# Mutating a nanobody against a nuclear transport factor 2 family protein

The target is a nuclear transport factor 2 family protein from Prosthecobacter sp.

Target sequence: MKTTPPQVLSDYFAAVNDGRTDDAAACFSADALVHDESHDHQGREVIRAWMEETTLKYHPKVVVTQIQDVGRAFAATGMVSGTFPGSPLQFDYTFTVSGEEISHLSIR

Starting nanobody, numbered sequentially along the chain: EVQLVESGGGLVQAGGSLGLSCSASGLTLSDSLTGWYRQAPGKQREFVARISISGYTSYADTVKGRFTISRDNAKNTVYLQMNSLKPEDTAVYYCSSRTKSDDRYWGQGTLVTVSS

Co-folded model of the target and the binder:
């Protein structure tokens, strides 16, 4: 079955690219979890602080090349550029979405 | 007490236009994520449009290019301009706002009927 990805995913990436940290955080549910490498960020406010710190440190821009429904989640591939060594790098995102809110995000 | 009051619903012919408004009291819309949802008989409520705290606008694919959401902060009101209306746009339209403290409020809804 072909499904259109939820609009909230596009809103999340657009907000990150524009440096709109409050808007990016609003894409998450209040109790959402972000797993970034081996570190967890639990709750919308912790996630907001993490994104603000990341934005200030690295100035990331993501070019999303694919988003697809993989059953219980949406998988996205993004080329991320920023002020970090080795830029640009490919990252794989896995989103769990409920009611136009992101409840879980894994970045690897 | 928080209230969201929708208005502007009615009967309109296909191809026509209709403007909805959502007035808020007890809540500042520029500090919340506010949007429009709609529910047709026998169907699940679906996202239509939203405007972020920063004023960024988002739309469901089914309404892109036809509907426009806007916010007037001085009037504490969010609008939905609906153009090129189709019979499948017939639904009860709800305004909804979610505060930073994760309180979500809904209006009572306004009926839009699009006749062929």

Every structure and binding outcome here is a prediction from modeled complexes, and none has been measured.

## Step 1: S58N/R104K

What happens when the binder takes asparagine at CDR2 position 58 and lysine at CDR3 position 104?

Prediction: The pair is highly damaging. In the starting design, Ser58 rests against the target's Gln7 and hydrogen-bonds to its Asp11, while Arg104 forms a salt bridge with the target's Glu101. The variant has no reliable docking, and this step alone cannot apportion the blame.

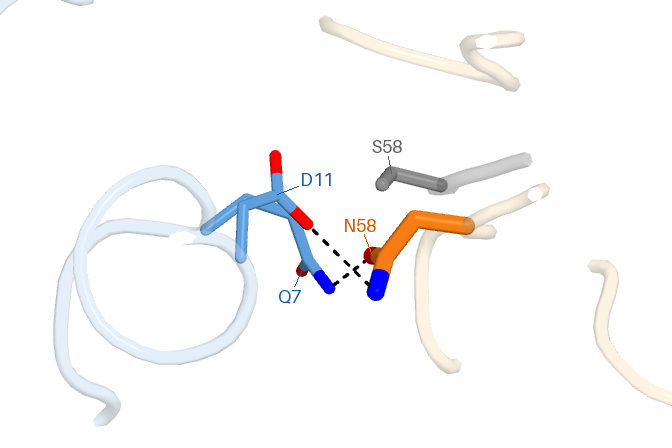
S58N beside Gln7 and Asp11, with the old side chain in gray, the new one in orange and target residues in blue. These views use one predicted model apiece and draw its polar contacts as dashes; only those that persist from model to model count as bonds in the text.

## Step 2: S58N

How does Asn58 fare by itself?

Prediction: It is severely damaging, and again no dependable complex emerges. Asparagine can hydrogen-bond as serine does, but its larger amide may not fit the helical residues Gln7 and Asp11 in this background. The starting design remains the running best.

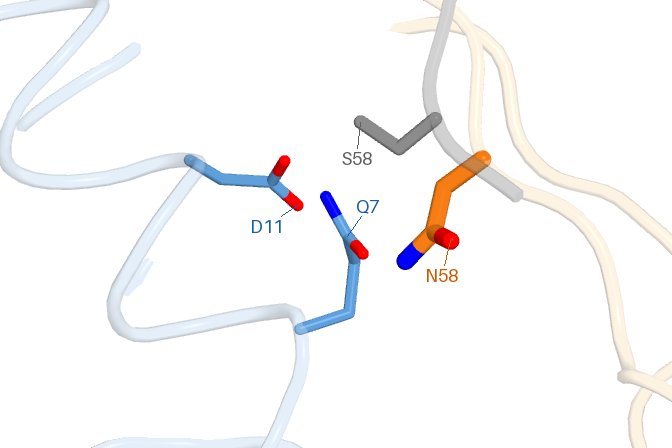
S58N with the target's Gln7 and Asp11.

## Step 3: S52Y/S58N

What if Asn58 comes with a tyrosine at CDR2 position 52?

Prediction: The combination is advantageous and becomes the running best. Ser52 offered a hydrogen bond to the target's Asp23. Tyr52 instead hydrogen-bonds to Asp11 and lies against Asp11, Asp23, Ala26 and Cys27. Asn58 now hydrogen-bonds to the target's Ser10 and Asp11. Elsewhere, the binder's Arg50 gains packing against Glu100, and its Asp61 a hydrogen bond to Gln7.

Only Tyr52 separates this variant from step 2, so it accounts for the rescue, probably by bracing the loop across the helical surface.

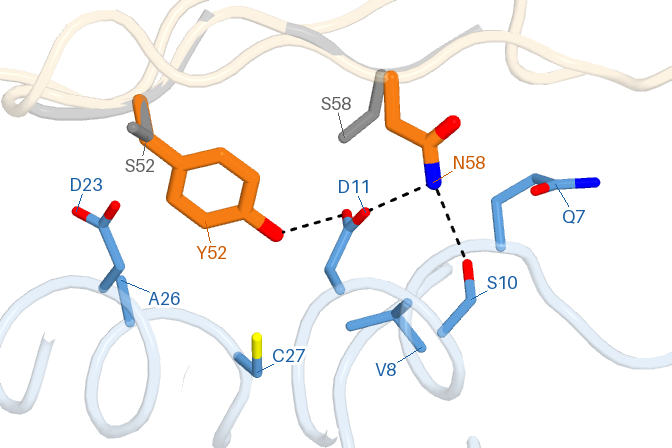
S52Y/S58N among target residues including Ser10, Asp11, Asp23, Ala26 and Cys27.

## Step 4: R104K

What does lysine at position 104 do in the new running best?

Prediction: R104K is advantageous and is carried forward. Arginine and lysine are both positive, and each forms a salt bridge with Glu101 on a target strand. The contacts therefore do not explain the gain.

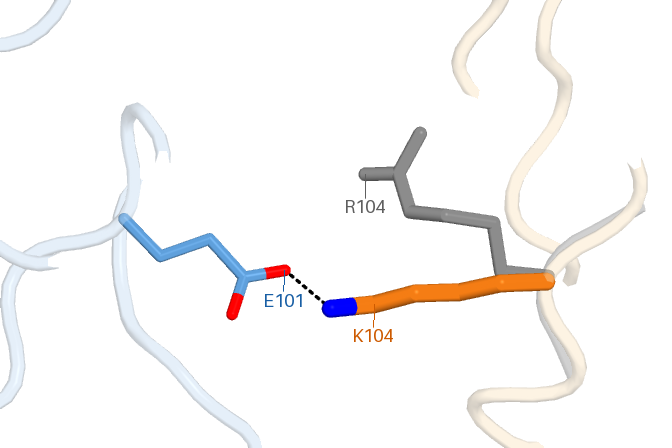
R104K next to the target's Glu101.

## Step 5: S54T/N58Y

How does CDR2 respond to threonine at 54 and tyrosine at 58?

Prediction: The damage is large, and the model cannot place the binder with confidence. In the running best, Ser54 hydrogen-bonds to the target's Asp23, and Asn58 to Gln7, Ser10 and Asp11. Threonine adds a methyl group and tyrosine replaces a compact amide with a ring, so either could crowd its site.

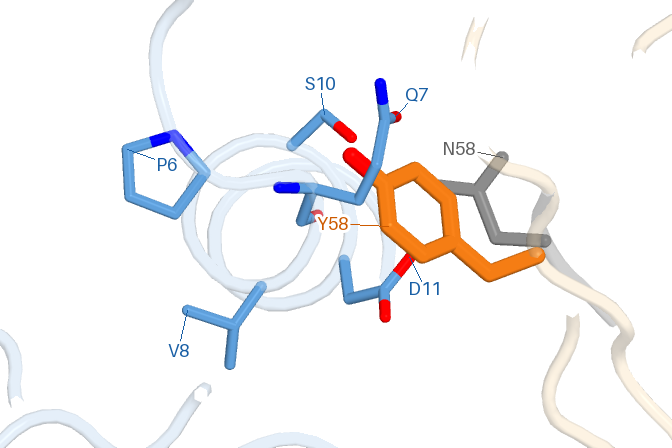
N58Y laid onto the earlier design's pose, near the target's Gln7, Ser10 and Asp11.

## Step 6: D102L

What follows from exchanging CDR3's Asp102 for leucine?

Prediction: D102L is strongly damaging. Asp102 touches the target's Ala30 and forms a salt bridge with Arg44, despite the like charge of Glu101 nearby. Leucine keeps only the Ala30 contact.

Elsewhere, the binder's Leu33 meets Ala26 and the backbones of Ile53 and Ser54 hydrogen-bond to Asp23, while Tyr56 loses touch with Asp11. The salt bridge appears to be worth more than these additions and any relief from repulsion.

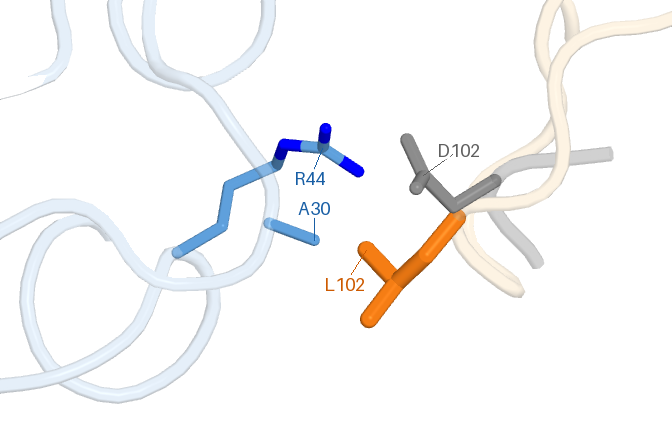
D102L with the target's Ala30 and Arg44.

## Step 7: R50Y/Y52K

What if CDR2 carries tyrosine at 50 and lysine at 52?

Prediction: This pairing is very damaging and yields no trustworthy pose. It removes Arg50, which forms salt bridges with the target's Asp11 and Glu100, along with the Tyr52 ring over Ala26 and Cys27. Charge and shape probably need to sit at particular positions, though the two mutations cannot be judged separately here.

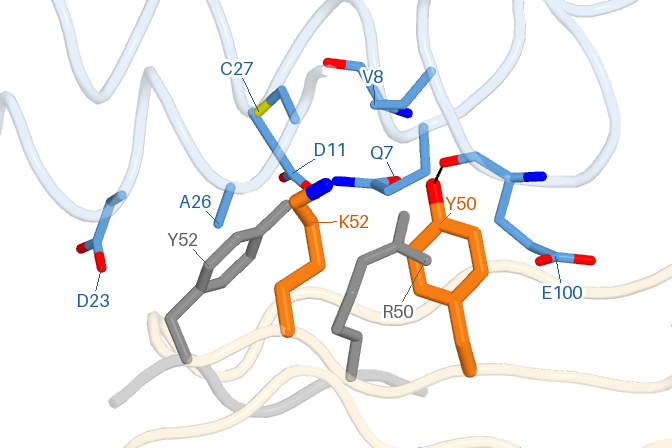
R50Y/Y52K near the target's Asp11, Asp23, Ala26, Cys27 and Glu100.

## Step 8: R50W

How does tryptophan compare with arginine at position 50?

Prediction: R50W does severe damage, leaving the binder's placement unresolved. Tryptophan is bulky and neutral, so it cannot reproduce the salt bridges to Asp11 and Glu100. This acidic spot on the target seems to call for a positive partner.

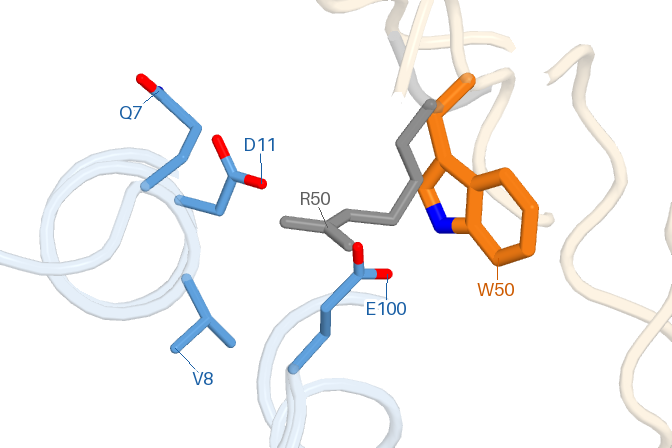
R50W with the target's Gln7, Val8, Asp11 and Glu100.

## Step 9: K104H

What does histidine do at position 104?

Prediction: K104H is tolerated, with essentially no change, and Lys104 stays. The shorter, usually neutral histidine only grazes the target's Glu101, where lysine made a salt bridge. That bridge thus looks dispensable, perhaps because the binder's Arg98 also pairs with Glu101.

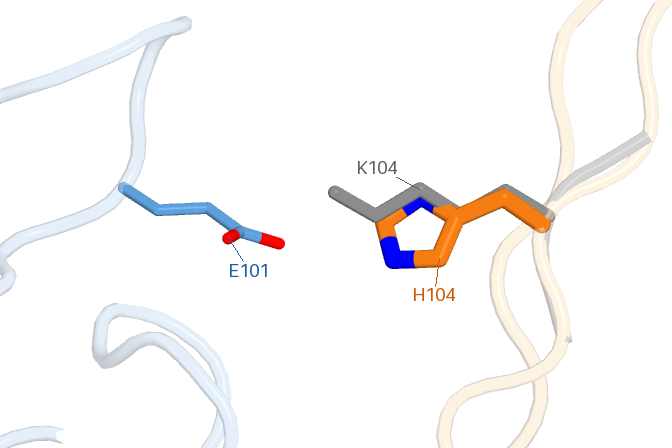
K104H beside the target's Glu101.

## Step 10: I53T

What is the effect of threonine in place of CDR2's Ile53?

Prediction: The mutation is advantageous and joins the running best. Both residues make only glancing contact with the target's Asp23, so the contacts offer no clear reason. A smaller, polar side chain may be more comfortable at this acidic edge.

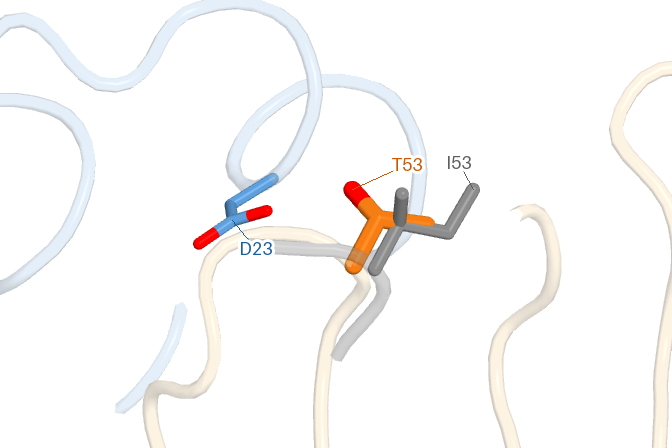
I53T near the target's Asp23.

## Step 11: Y52H

How does a histidine ring perform at position 52?

Prediction: Y52H is damaging. His52 retains the hydrogen bond to the target's Asp11 and still lies against Asp11 and Asp23, but it no longer reaches Ala26 or Cys27. The binder's Tyr56 also loses contact with Asp11 and Ala14, and Asn58 loses its bond to Gln7. The larger tyrosine ring seems to both cover more target and support its neighbors.

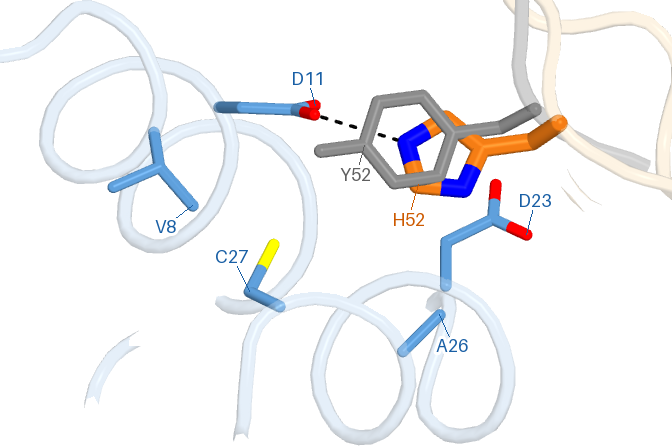
Y52H with the target's Asp11, Asp23, Ala26 and Cys27.

## Step 12: S54R

What happens with arginine at position 54, beside the target's Asp23?

Prediction: The result is heavily damaging, with no credible docked arrangement. Ser54 reaches Asp23 with a short hydroxyl side chain. Arginine offers the complementary charge, but it may be too long, and the target's Arg20 could repel it.

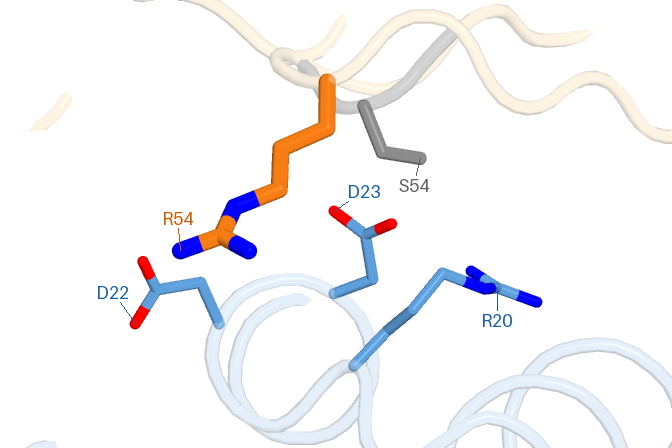
S54R near the target's Arg20, Asp22 and Asp23.

## Step 13: Y52S

What comes of returning position 52 to its original serine?

Prediction: The reversal is highly damaging, and the complex becomes uncertain. Serine cannot cover the surface that tyrosine spans from Asp11 to Ala26 and Cys27. As in step 2, Ser52 and Asn58 fare poorly together, suggesting that Asn58 depends on support from position 52.

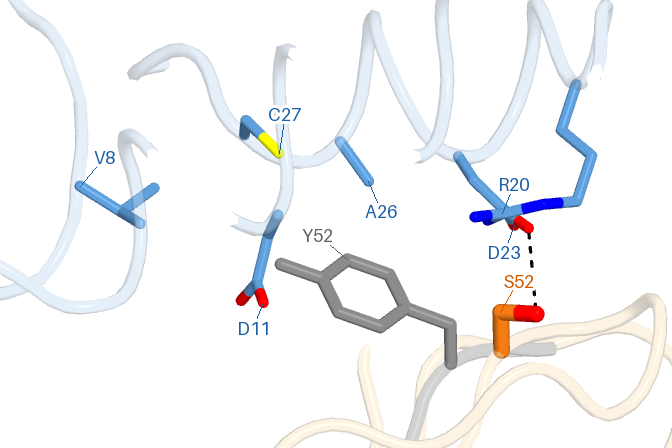
Y52S with target residues including Asp11, Asp23, Ala26 and Cys27.

## Step 14: S54H/D102I

How do histidine at CDR2 position 54 and isoleucine at CDR3 position 102 work together?

Prediction: They are severely damaging, and no binding mode stands out. The variant gives up the serine that bonds to the target's Asp23 and the aspartate that pairs with Arg44. Steps 6 and 12 suggest both positions are sensitive, so either mutation could be responsible.

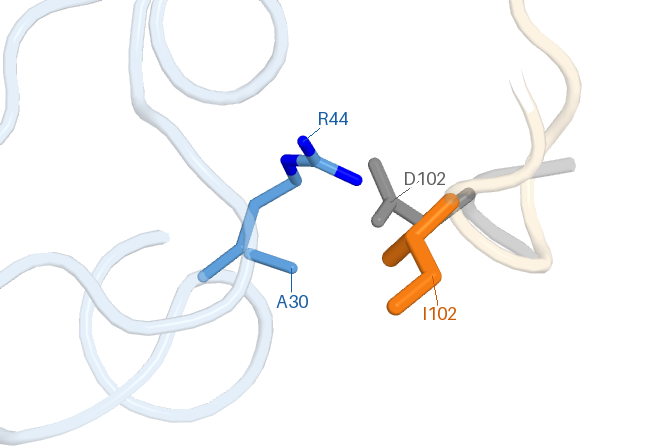
D102I laid onto the earlier design's pose, with the target's Ala30 and Arg44.

## Step 15: Y52I/N58R

What about isoleucine at 52 with arginine at 58?

Prediction: Here the damage is large, and the binder finds no convincing seat. Isoleucine lacks tyrosine's reach and its hydroxyl for the target's Asp11. Arginine is much longer than the asparagine that fits against Gln7, Ser10 and Asp11. Both are plausible causes.

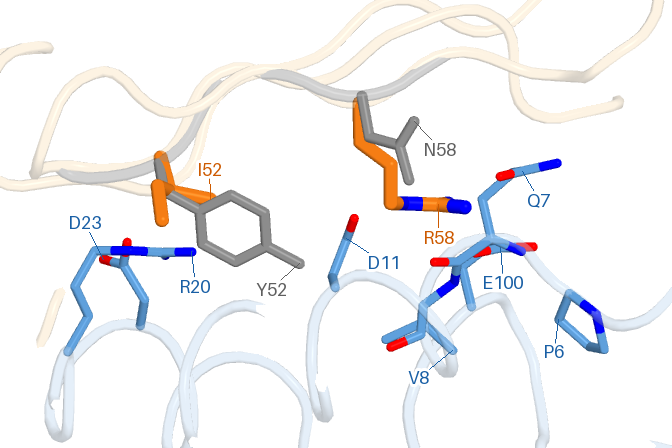
Y52I/N58R laid onto the earlier design's pose, near the target's Gln7, Asp11 and Asp23.

## Step 16: N58H

How does histidine compare with asparagine at position 58?

Prediction: N58H is strongly damaging, although the binder still docks. His58 keeps hydrogen bonds to the target's Gln7 and Asp11 and presses against both, but the bond to Ser10 disappears. The binder's Tyr56 also loses contact with Ala14. These modest losses may reflect a ring that fits less well than the amide, but they only partly explain so large a drop.

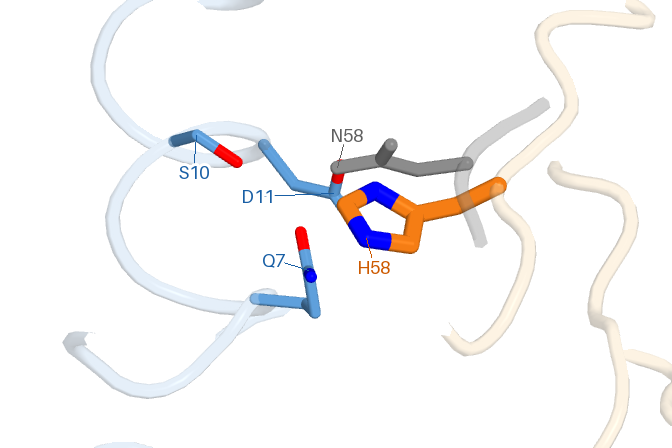
N58H with the target's Gln7, Ser10 and Asp11.

## Step 17: Y52N

What does asparagine do at position 52?

Prediction: Y52N is very damaging, and the modeled docking is unreliable. Asparagine can hydrogen-bond, but it is probably too short to take over tyrosine's contacts with the target's Asp11, Ala26 and Cys27. Among single replacements of Tyr52, histidine, which keeps a ring, suffers less than serine or asparagine.

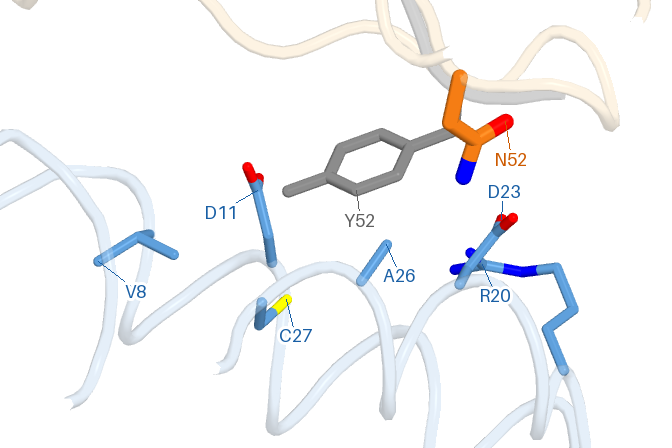
Y52N laid onto the earlier design's pose, near the target's Asp11, Asp23, Ala26 and Cys27.

## The final design: S52Y/I53T/S58N/R104K

The best design overall comes from step 10. It is predicted to bind far better than the starting nanobody, with a confidently modeled interface.

Final sequence: EVQLVESGGGLVQAGGSLGLSCSASGLTLSDSLTGWYRQAPGKQREFVARIYTSGYTNYADTVKGRFTISRDNAKNTVYLQMNSLKPEDTAVYYCSSRTKSDDKYWGQGTLVTVSS

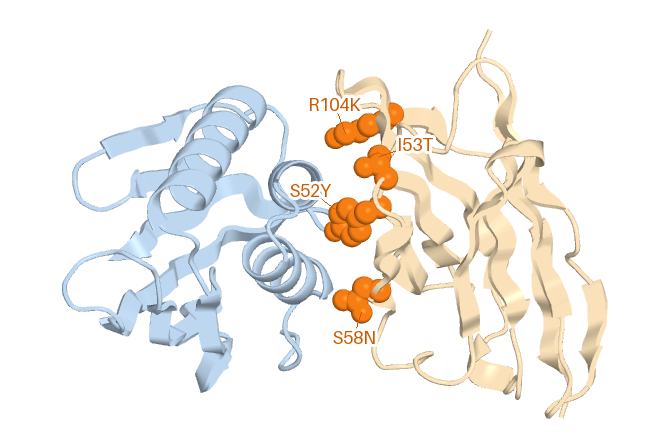
The final complex, with the target in pale blue, the binder in pale orange and side chains that differ from the start as orange spheres.

## What this target wants from a binder

The predictions favor a CDR2 organized around the target's Asp11. Binder position 50 suits arginine, which bridges Asp11 and Glu100. Position 52 suits tyrosine, large enough to bond to Asp11 while covering Asp23, Ala26 and Cys27. With that tyrosine present, the compact amide of Asn58 bonds to Gln7, Ser10 and Asp11. Small hydroxyl side chains are favored at 53 and 54, with Ser54 bonding to Asp23.

In CDR3, the predictions favor an acidic residue at 102 opposite the target's Arg44. Position 104 is more forgiving: lysine does better than arginine, and histidine about as well as lysine.

The binder's Tyr56 lies against Asp11, Ala14 and Arg20, its Arg98 engages Glu101 and the Ala26 backbone, and its framework residues Phe47 and Asp61 meet Gln7. These complete the modeled interface, but their preferences are untested.

The models argue against aromatic residues at 50, smaller ones at 52, bulky ones at 54 or 58, and hydrophobic ones at 102. They also favor treating positions 52 and 58 as a pair, since Asn58 is damaging alongside Ser52 yet belongs to the best design alongside Tyr52.